# Shaping a nanobody against TsaE

How can a binder cover exposed hydrophobic side chains when acidic groups, which are costly to strip of water, lie right beside them? That is the problem at this site on the tRNA threonylcarbamoyladenosine biosynthesis protein TsaE from Cytophagales. All structures here are computed, and each substitution's effect is inferred from the predicted interface rather than measured.

Target sequence: MILNVDHLDELDTVAHQLLAEGRQRPVWLLDGEMGAGKTTLIKALCRALGVVSTVHSPTFSIVNEYTTHEGHSVYHFDCYRLKNEAEALDIGIEEYFASGDYCFIEWPERIMSLWPAMYYQIQLSVDTDGHRIIEAEIV

Starting nanobody: EVQLVESGGGLVQPGGSLRLSCAASGFVSSLRTMGWFRQAPGQEREFVALILLSGDSTDYEDSAKGRFTISRDNAKNTVYLQMNSLKPEDTGVYFCAAARRLTRRIREFDYWGQGTQVTVSS

Computed backbone of the complex, before any changes:
Amino acid sequence: MILNVDHLDELDTVAHQLLAEGRQRPVWLLDGEMGAGKTTLIKALCRALGVVSTVHSPTFSIVNEYTTHEGHSVYHFDCYRLKNEAEALDIGIEEYFASGDYCFIEWPERIMSLWPAMYYQIQLSVDTDGHRIIEAEIV
Amino acid sequence: EVQLVESGGGLVQPGGSLRLSCAASGFVSSLRTMGWFRQAPGQEREFVALILLSGDSTDYEDSAKGRFTISRDNAKNTVYLQMNSLKPEDTGVYFCAAARRLTRRIREFDYWGQGTQVTVSS
């Protein structure tokens, strides 16, 4: 799937479209340069999933936990500051991936050896005119 | 568009070393993954090594681990494969490849070089 995003107010519609395709993959790998809009898209995905609360003091610094109004967990991993993959293993990241709850992963290259066999891959880029392009593929 | 040019192939005795280079040109800012693949006569191309261009994470096929090292020079848009302790089984055409996405899968590589011959024989 390829989506062109001209304005930030389109992200809620984009989030619903991505969830409709990607719902059978709980683990999402979000690739994009700093400032491409990864965190902004994750916030839109959380809104589309009905997230109502956050855990502001998470057990581990790389994972933010959210709860939906239905009581399901949603996890946001920001791997930018990981020192090594051993740190991800120490928090039990593979148990998060196996949980069946959504895991939105920024900077997935930091944990390449830990990628599950099946995931939803999202790439955010900005064209020369400043328009955002979102490319998504079921793996 | 992106062009990839390999160099550094040649003939070497078993136990020897070679350093392959892959220079990327064109729209290189779109690239997310670069890697090396090899093809022996009568065989399909097989994965050798890759490097993710964000954060320099690397992966190797099992027989290359401990013998081969992939690295990059961002200033020159160049990726290297240092190959040590070469074996006759390493003989083949080595292709540089690049992808616009983070990947470990051959079919997701968008750009390919012409290849450079590596021959390991006594």

Numbering is sequential along each chain and follows no antibody scheme. Each candidate is made from, and compared with, the working design, meaning the best so far. Substitutions are always in the binder.

## 1. R101Y

Q: In CDR3, R101 hydrogen-bonds to target Q121 and forms a salt bridge with target E137. What does tyrosine do here?

A: It is predicted to be neutral and is not kept. Y101 packs against target Q121 and Q123, while binder L102 loses its backbone hydrogen bond to Q121. The packing may offset the lost polar contacts.

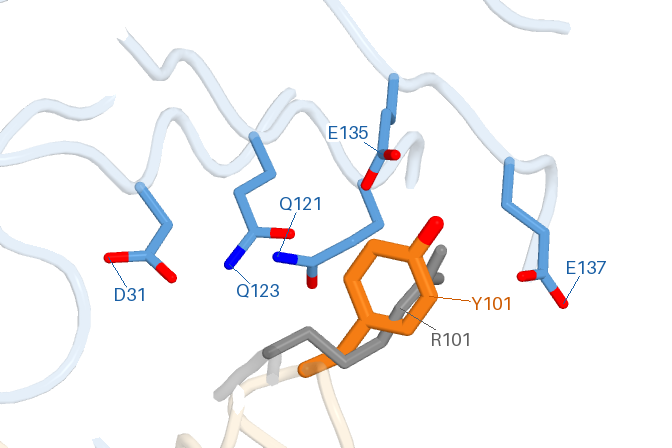
R101Y near target Q121, Q123 and E137, with the old side chain gray, the new one orange and target residues blue. In every panel, a dashed line is a polar contact in that particular model; some don't hold up in repeat predictions, and the text doesn't count them.

## 2. R104W

Q: R104 in CDR3 rests against target M112. How does tryptophan compare?

A: This candidate is expected to be a far weaker binder. It cannot be placed reliably on the target, so a poor fit of the bulky ring is only a guess.

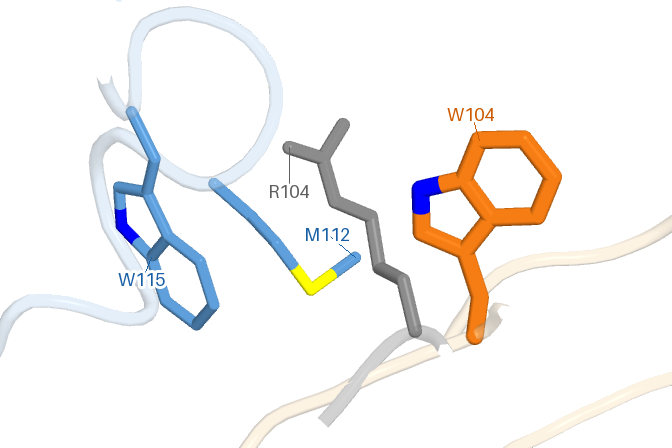
R104W beside target M112 and W115.

## 3. R32T and R101K

Q: R32 in CDR1 pairs with target D31, and binder R101 engages target Q121 and E137. What if they become threonine and lysine?

A: The pair underperforms in silico. No dependable structure emerges, and neither substitution can be blamed alone.

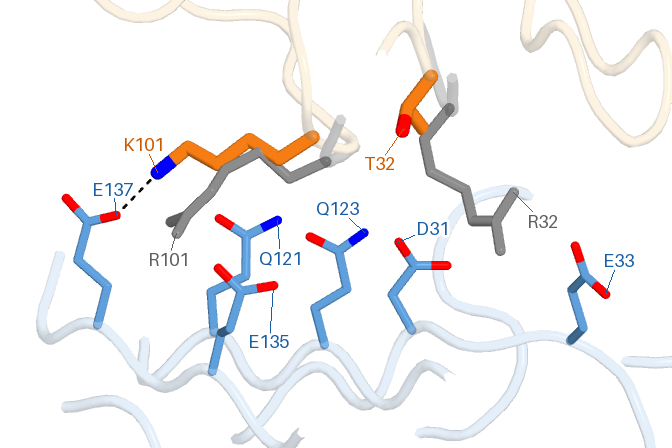
R32T and R101K with target D31, Q121 and E137.

## 4. S29A

Q: S29 in CDR1 has no consistent contact with the target. Does alanine make a difference?

A: The change is predicted to be tolerated, without gain, so the starting sequence remains the working design. A29 also lacks a steady partner, which probably explains the indifference.

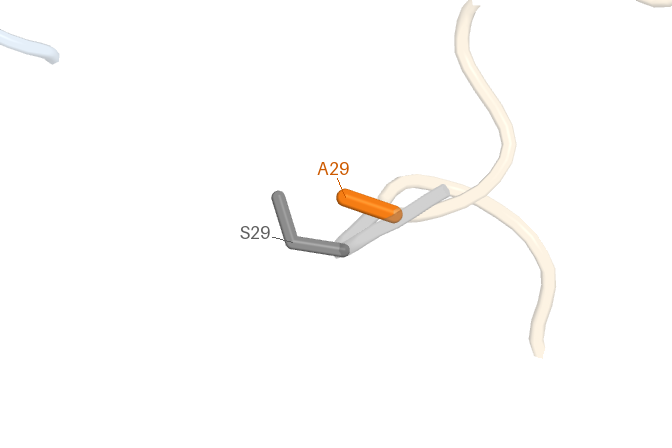
S29A, with no target residue close enough to draw.

## 5. L52A

Q: L52 in CDR2 lies against the target's helical residues E109 and M112. What follows from trimming it to alanine?

A: L52A is predicted to be beneficial and joins the working design. A52 touches only E109, but binder R32 gains a salt bridge to that glutamate, binder S57 packs against it, and binder R104 reaches target W115. Binder R100 loses its backbone hydrogen bond to target Q123. A smaller residue may let neighbouring loops settle closer.

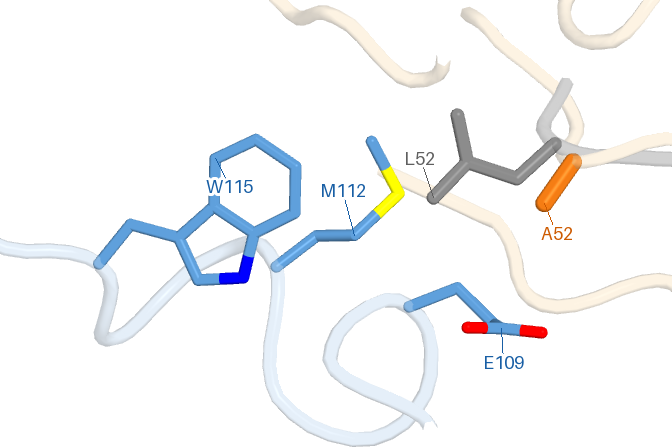
L52A near target E109, M112 and W115.

## 6. R104K

Q: Binder R104 now contacts target M112 and W115 and hydrogen-bonds to the M112 backbone. How does lysine fare?

A: The prediction is neutral, and arginine stays. K104 makes the same contacts, suggesting that either flexible, positive side chain serves. Binder S57 trades packing against target E109 for contacts with target E85, R110 and M112.

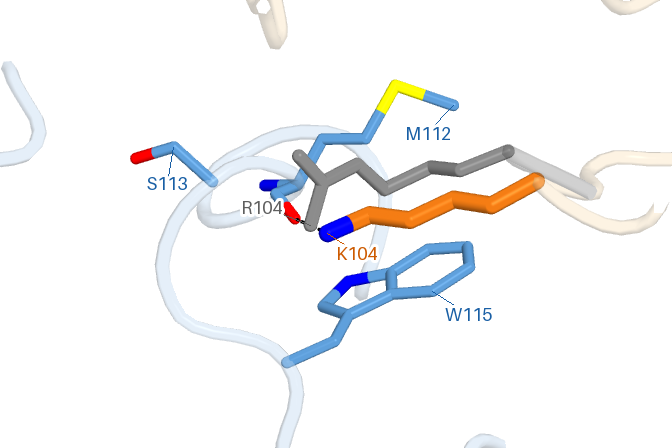
R104K beside target M112, S113 and W115.

## 7. R32I

Q: Binder R32 forms salt bridges with target D31 and E109. What is the effect of isoleucine?

A: A weaker binder is expected. I32 finds no lasting contact, probably because a short hydrocarbon offers neither the reach nor the charge to engage these carboxylates.

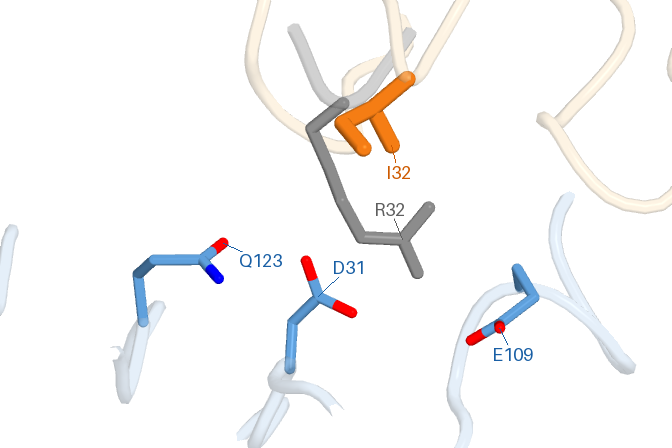
R32I with target D31, E109 and Q123.

## 8. R104Y

Q: Binder R104 lies across target M112 and W115 and bonds to the M112 backbone. What happens with tyrosine?

A: It is predicted to be severely damaging, and its contacts cannot be assigned with confidence. Taken with tryptophan and lysine, this suggests that the position favors a slender, positive chain over a ring.

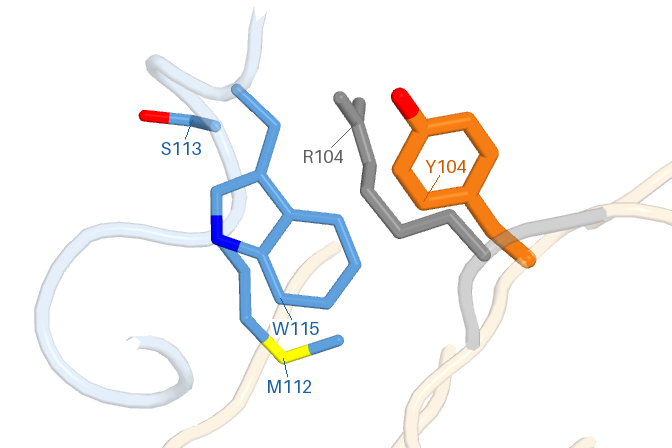
R104Y laid onto the working design's pose, near target M112 and W115.

## 9. R32Q and L102K

Q: Binder R32 pairs with target D31 and E109. L102 in CDR3 nestles among target D31, P108, E109, M112 and W115, its backbone bonded to target Q121. What do glutamine and lysine bring?

A: This candidate underperforms badly in silico and has no trustworthy pose. Lost salt bridges and a buried charge could each contribute.

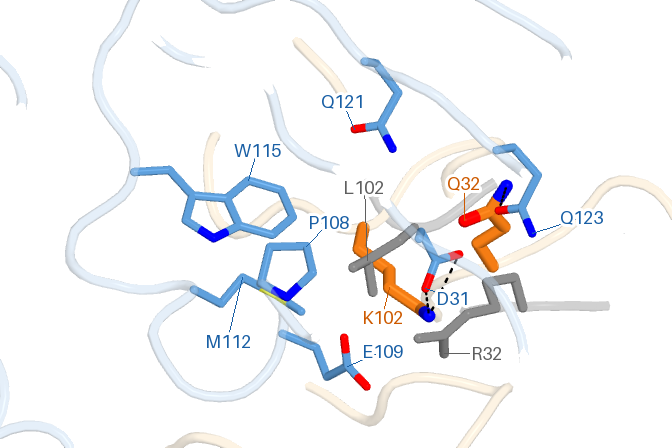
R32Q and L102K among target D31, P108, E109 and W115.

## 10. R101S

Q: In the working design, R101 only grazes target Q121, Q123 and E137. Does shortening it to serine matter?

A: Serine is predicted to be deleterious. It still brushes Q121 and Q123, so the contacts explain little. Since tyrosine is tolerated in the starting design, size may matter more than charge.

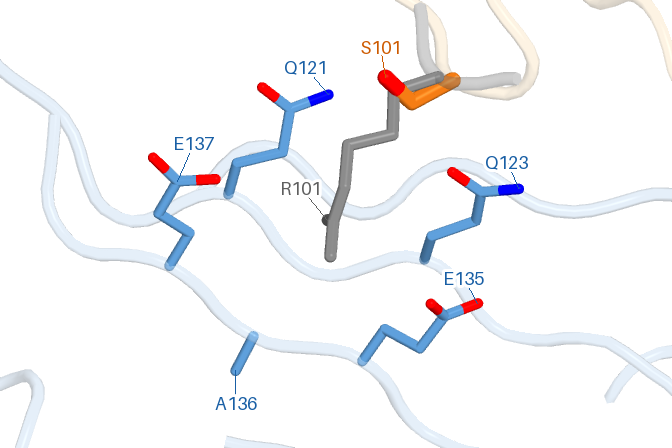
R101S near target Q121, Q123 and E137.

## 11. G55D

Q: G55 in CDR2 has no regular partner on the target. What does aspartate change?

A: The candidate outperforms the working design in silico and replaces it. D55 forms a salt bridge with target R110. That pairing apparently outweighs both the nearby negative charge of target E109 and the loss of binder R32's bridge to E109.

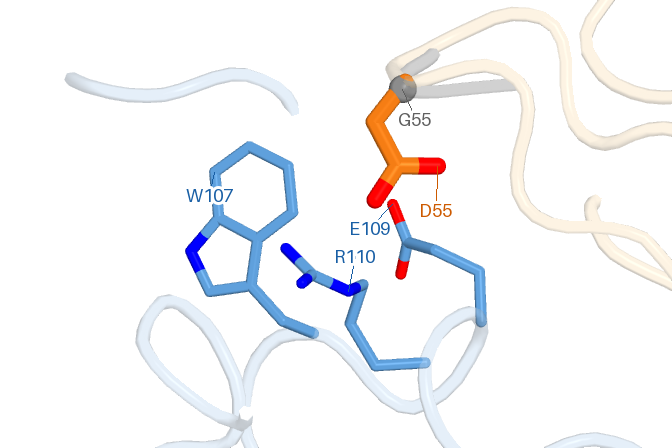
G55D beside target W107, E109 and R110.

## 12. D55Y and T58W

Q: In CDR2, D55 pairs with target R110 close to target E109, while T58 just skims target M112. How do aromatics fare at both positions?

A: Together they are predicted to be strongly deleterious. Y55 packs against target Y80, W107 and E109, while W58 has no steady contact. Target M112 gains binder L102 but loses binder D59. The missing salt bridge may contribute, though neither substitution is tested alone.

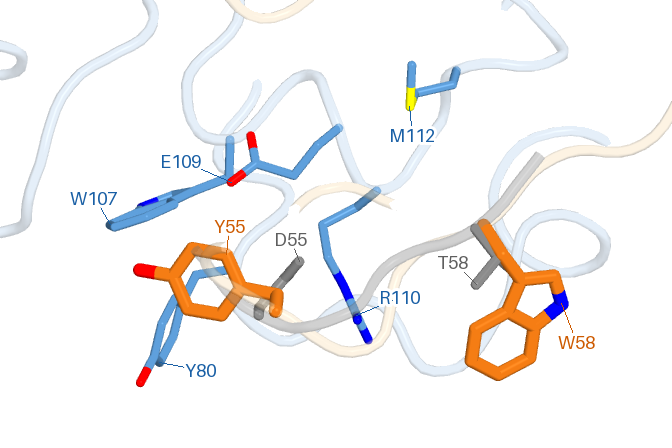
D55Y and T58W with target Y80, W107, R110 and M112.

## 13. L102K

Q: Binder L102 packs against target D31, P108, E109 and W115, with a backbone bond to target Q121. What does lysine do by itself?

A: A much weaker binder is expected, with no reliable placement. Despite the neighbouring acids, burying a charge against proline and tryptophan is probably too costly.

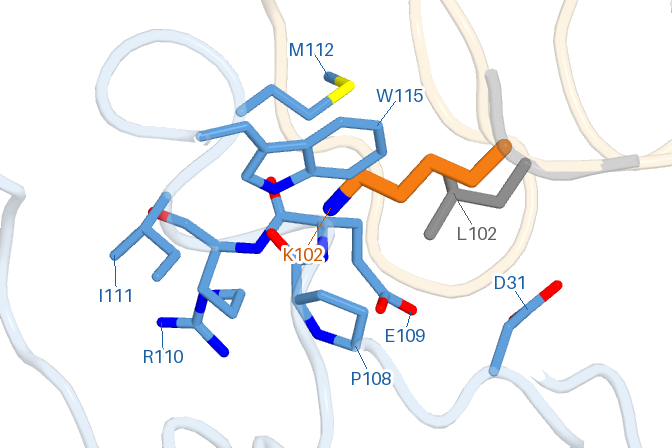
L102K laid onto the working design's pose, among target D31, P108, E109 and W115.

## 14. S57G

Q: S57 in CDR2 leans on target E109. What if its side chain is removed?

A: Glycine underperforms in silico. G57 makes only glancing contact with target E109 and M112, and binder D59 comes away from M112, although binder R32 regains its bridge to E109. Reduced packing or a floppier loop could be responsible.

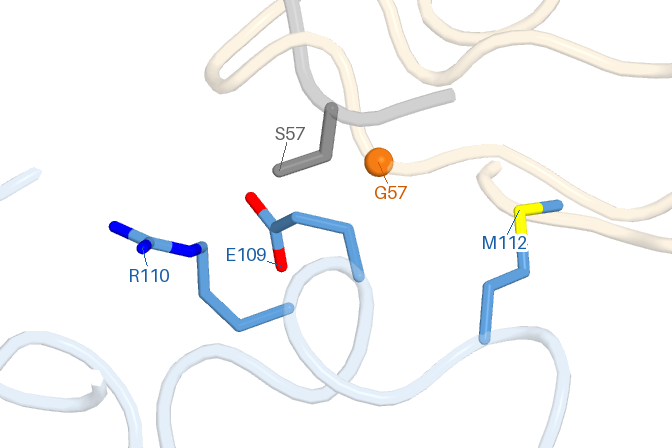
S57G near target E109, R110 and M112.

## 15. R104K and E108S

Q: In CDR3, R104 holds target M112 and W115, while E108 sits near the similarly charged target E137. What results from lysine and serine?

A: The combination is predicted to be advantageous, and both are carried forward. K104 preserves the packing and the hydrogen bond to the M112 backbone, and S108 has no persistent contact. Because R104K alone is neutral in an earlier design, relief of charge repulsion by E108S is the likelier cause.

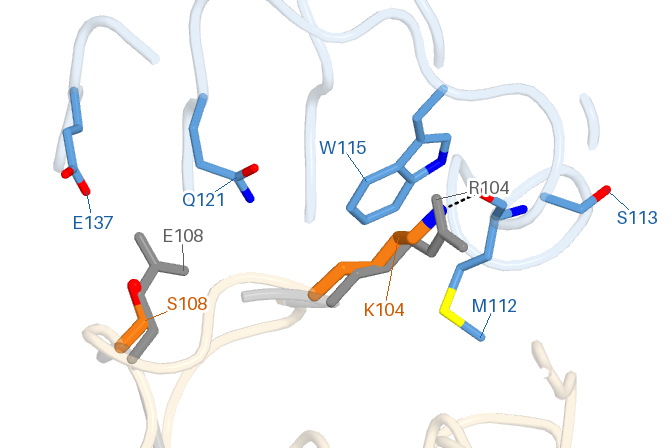
R104K and E108S with target M112, W115 and E137.

## 16. L102F

Q: Binder L102 still sits among target D31, P108, E109 and W115. How does another hydrophobic residue, phenylalanine, compare?

A: It is predicted to be highly damaging, and the complex cannot be modelled confidently. With lysine also disfavored, this spot seems to need leucine's shape as well as its nonpolar character.

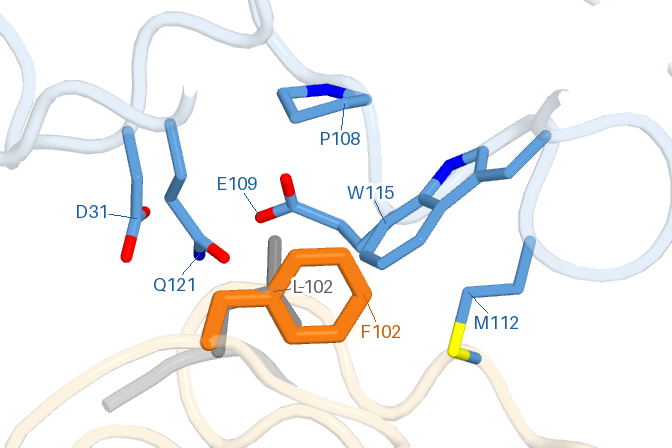
L102F among target D31, P108, E109 and W115.

## 17. S54Y and R105Y

Q: S54 in CDR2 hydrogen-bonds to target E109. R105 in CDR3 pairs with target E137 and touches target V139. What if both become tyrosine?

A: The candidate underperforms by a wide margin in silico, leaving no credible pose to inspect. Crowding or lost polar contacts at either position might explain it.

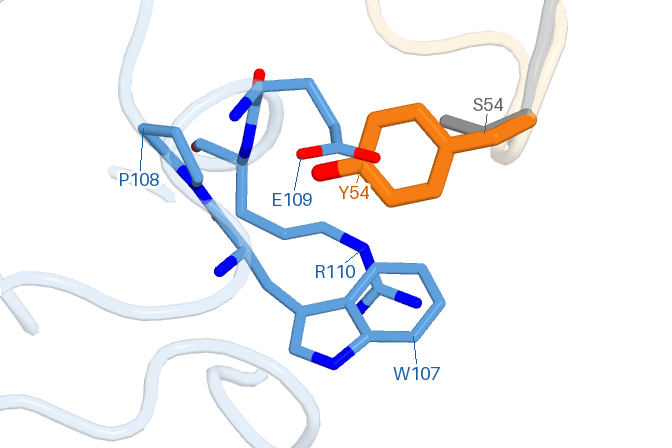
S54Y laid onto the working design's pose, near target W107, E109 and R110.

## What this target wants

The best design carries L52A, G55D, R104K and E108S. It is expected to be a far stronger binder than the starting nanobody, and its interface is predicted with moderate confidence.

Final sequence: EVQLVESGGGLVQPGGSLRLSCAASGFVSSLRTMGWFRQAPGQEREFVALIALSDDSTDYEDSAKGRFTISRDNAKNTVYLQMNSLKPEDTGVYFCAAARRLTKRIRSFDYWGQGTQVTVSS

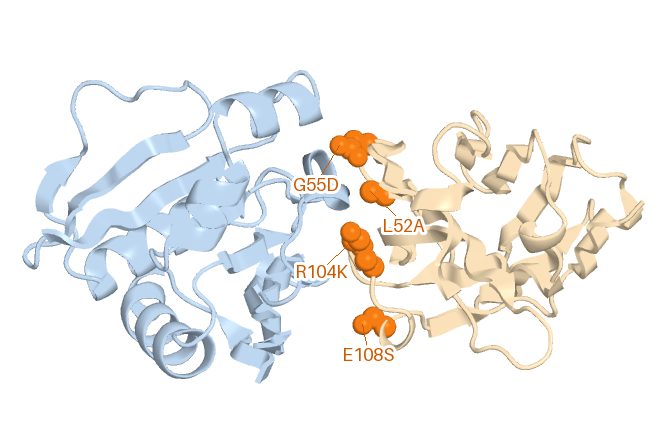
The final complex, with the target pale blue, the binder pale orange and substituted side chains as orange spheres.

At the centre, the predictions favor leucine at binder position 102, against target P108 and W115, and lysine or arginine at 104, across target M112 and W115. Around these they favor complementary charges: binder R32 with target D31, binder D55 with target R110, and binder R101 and R105 with target E135 and E137. Position 101 also tolerates tyrosine in the starting design, and R105 is never tested alone.

In CDR2, small side chains suit the surface around target E109: alanine at 52, serine at 57 and possibly serine at 54. The predictions argue against aromatics at binder 102 or 104, lysine at 102, isoleucine at 32, serine at 101, glycine at 57 and, probably, an acid at 108 facing target E137.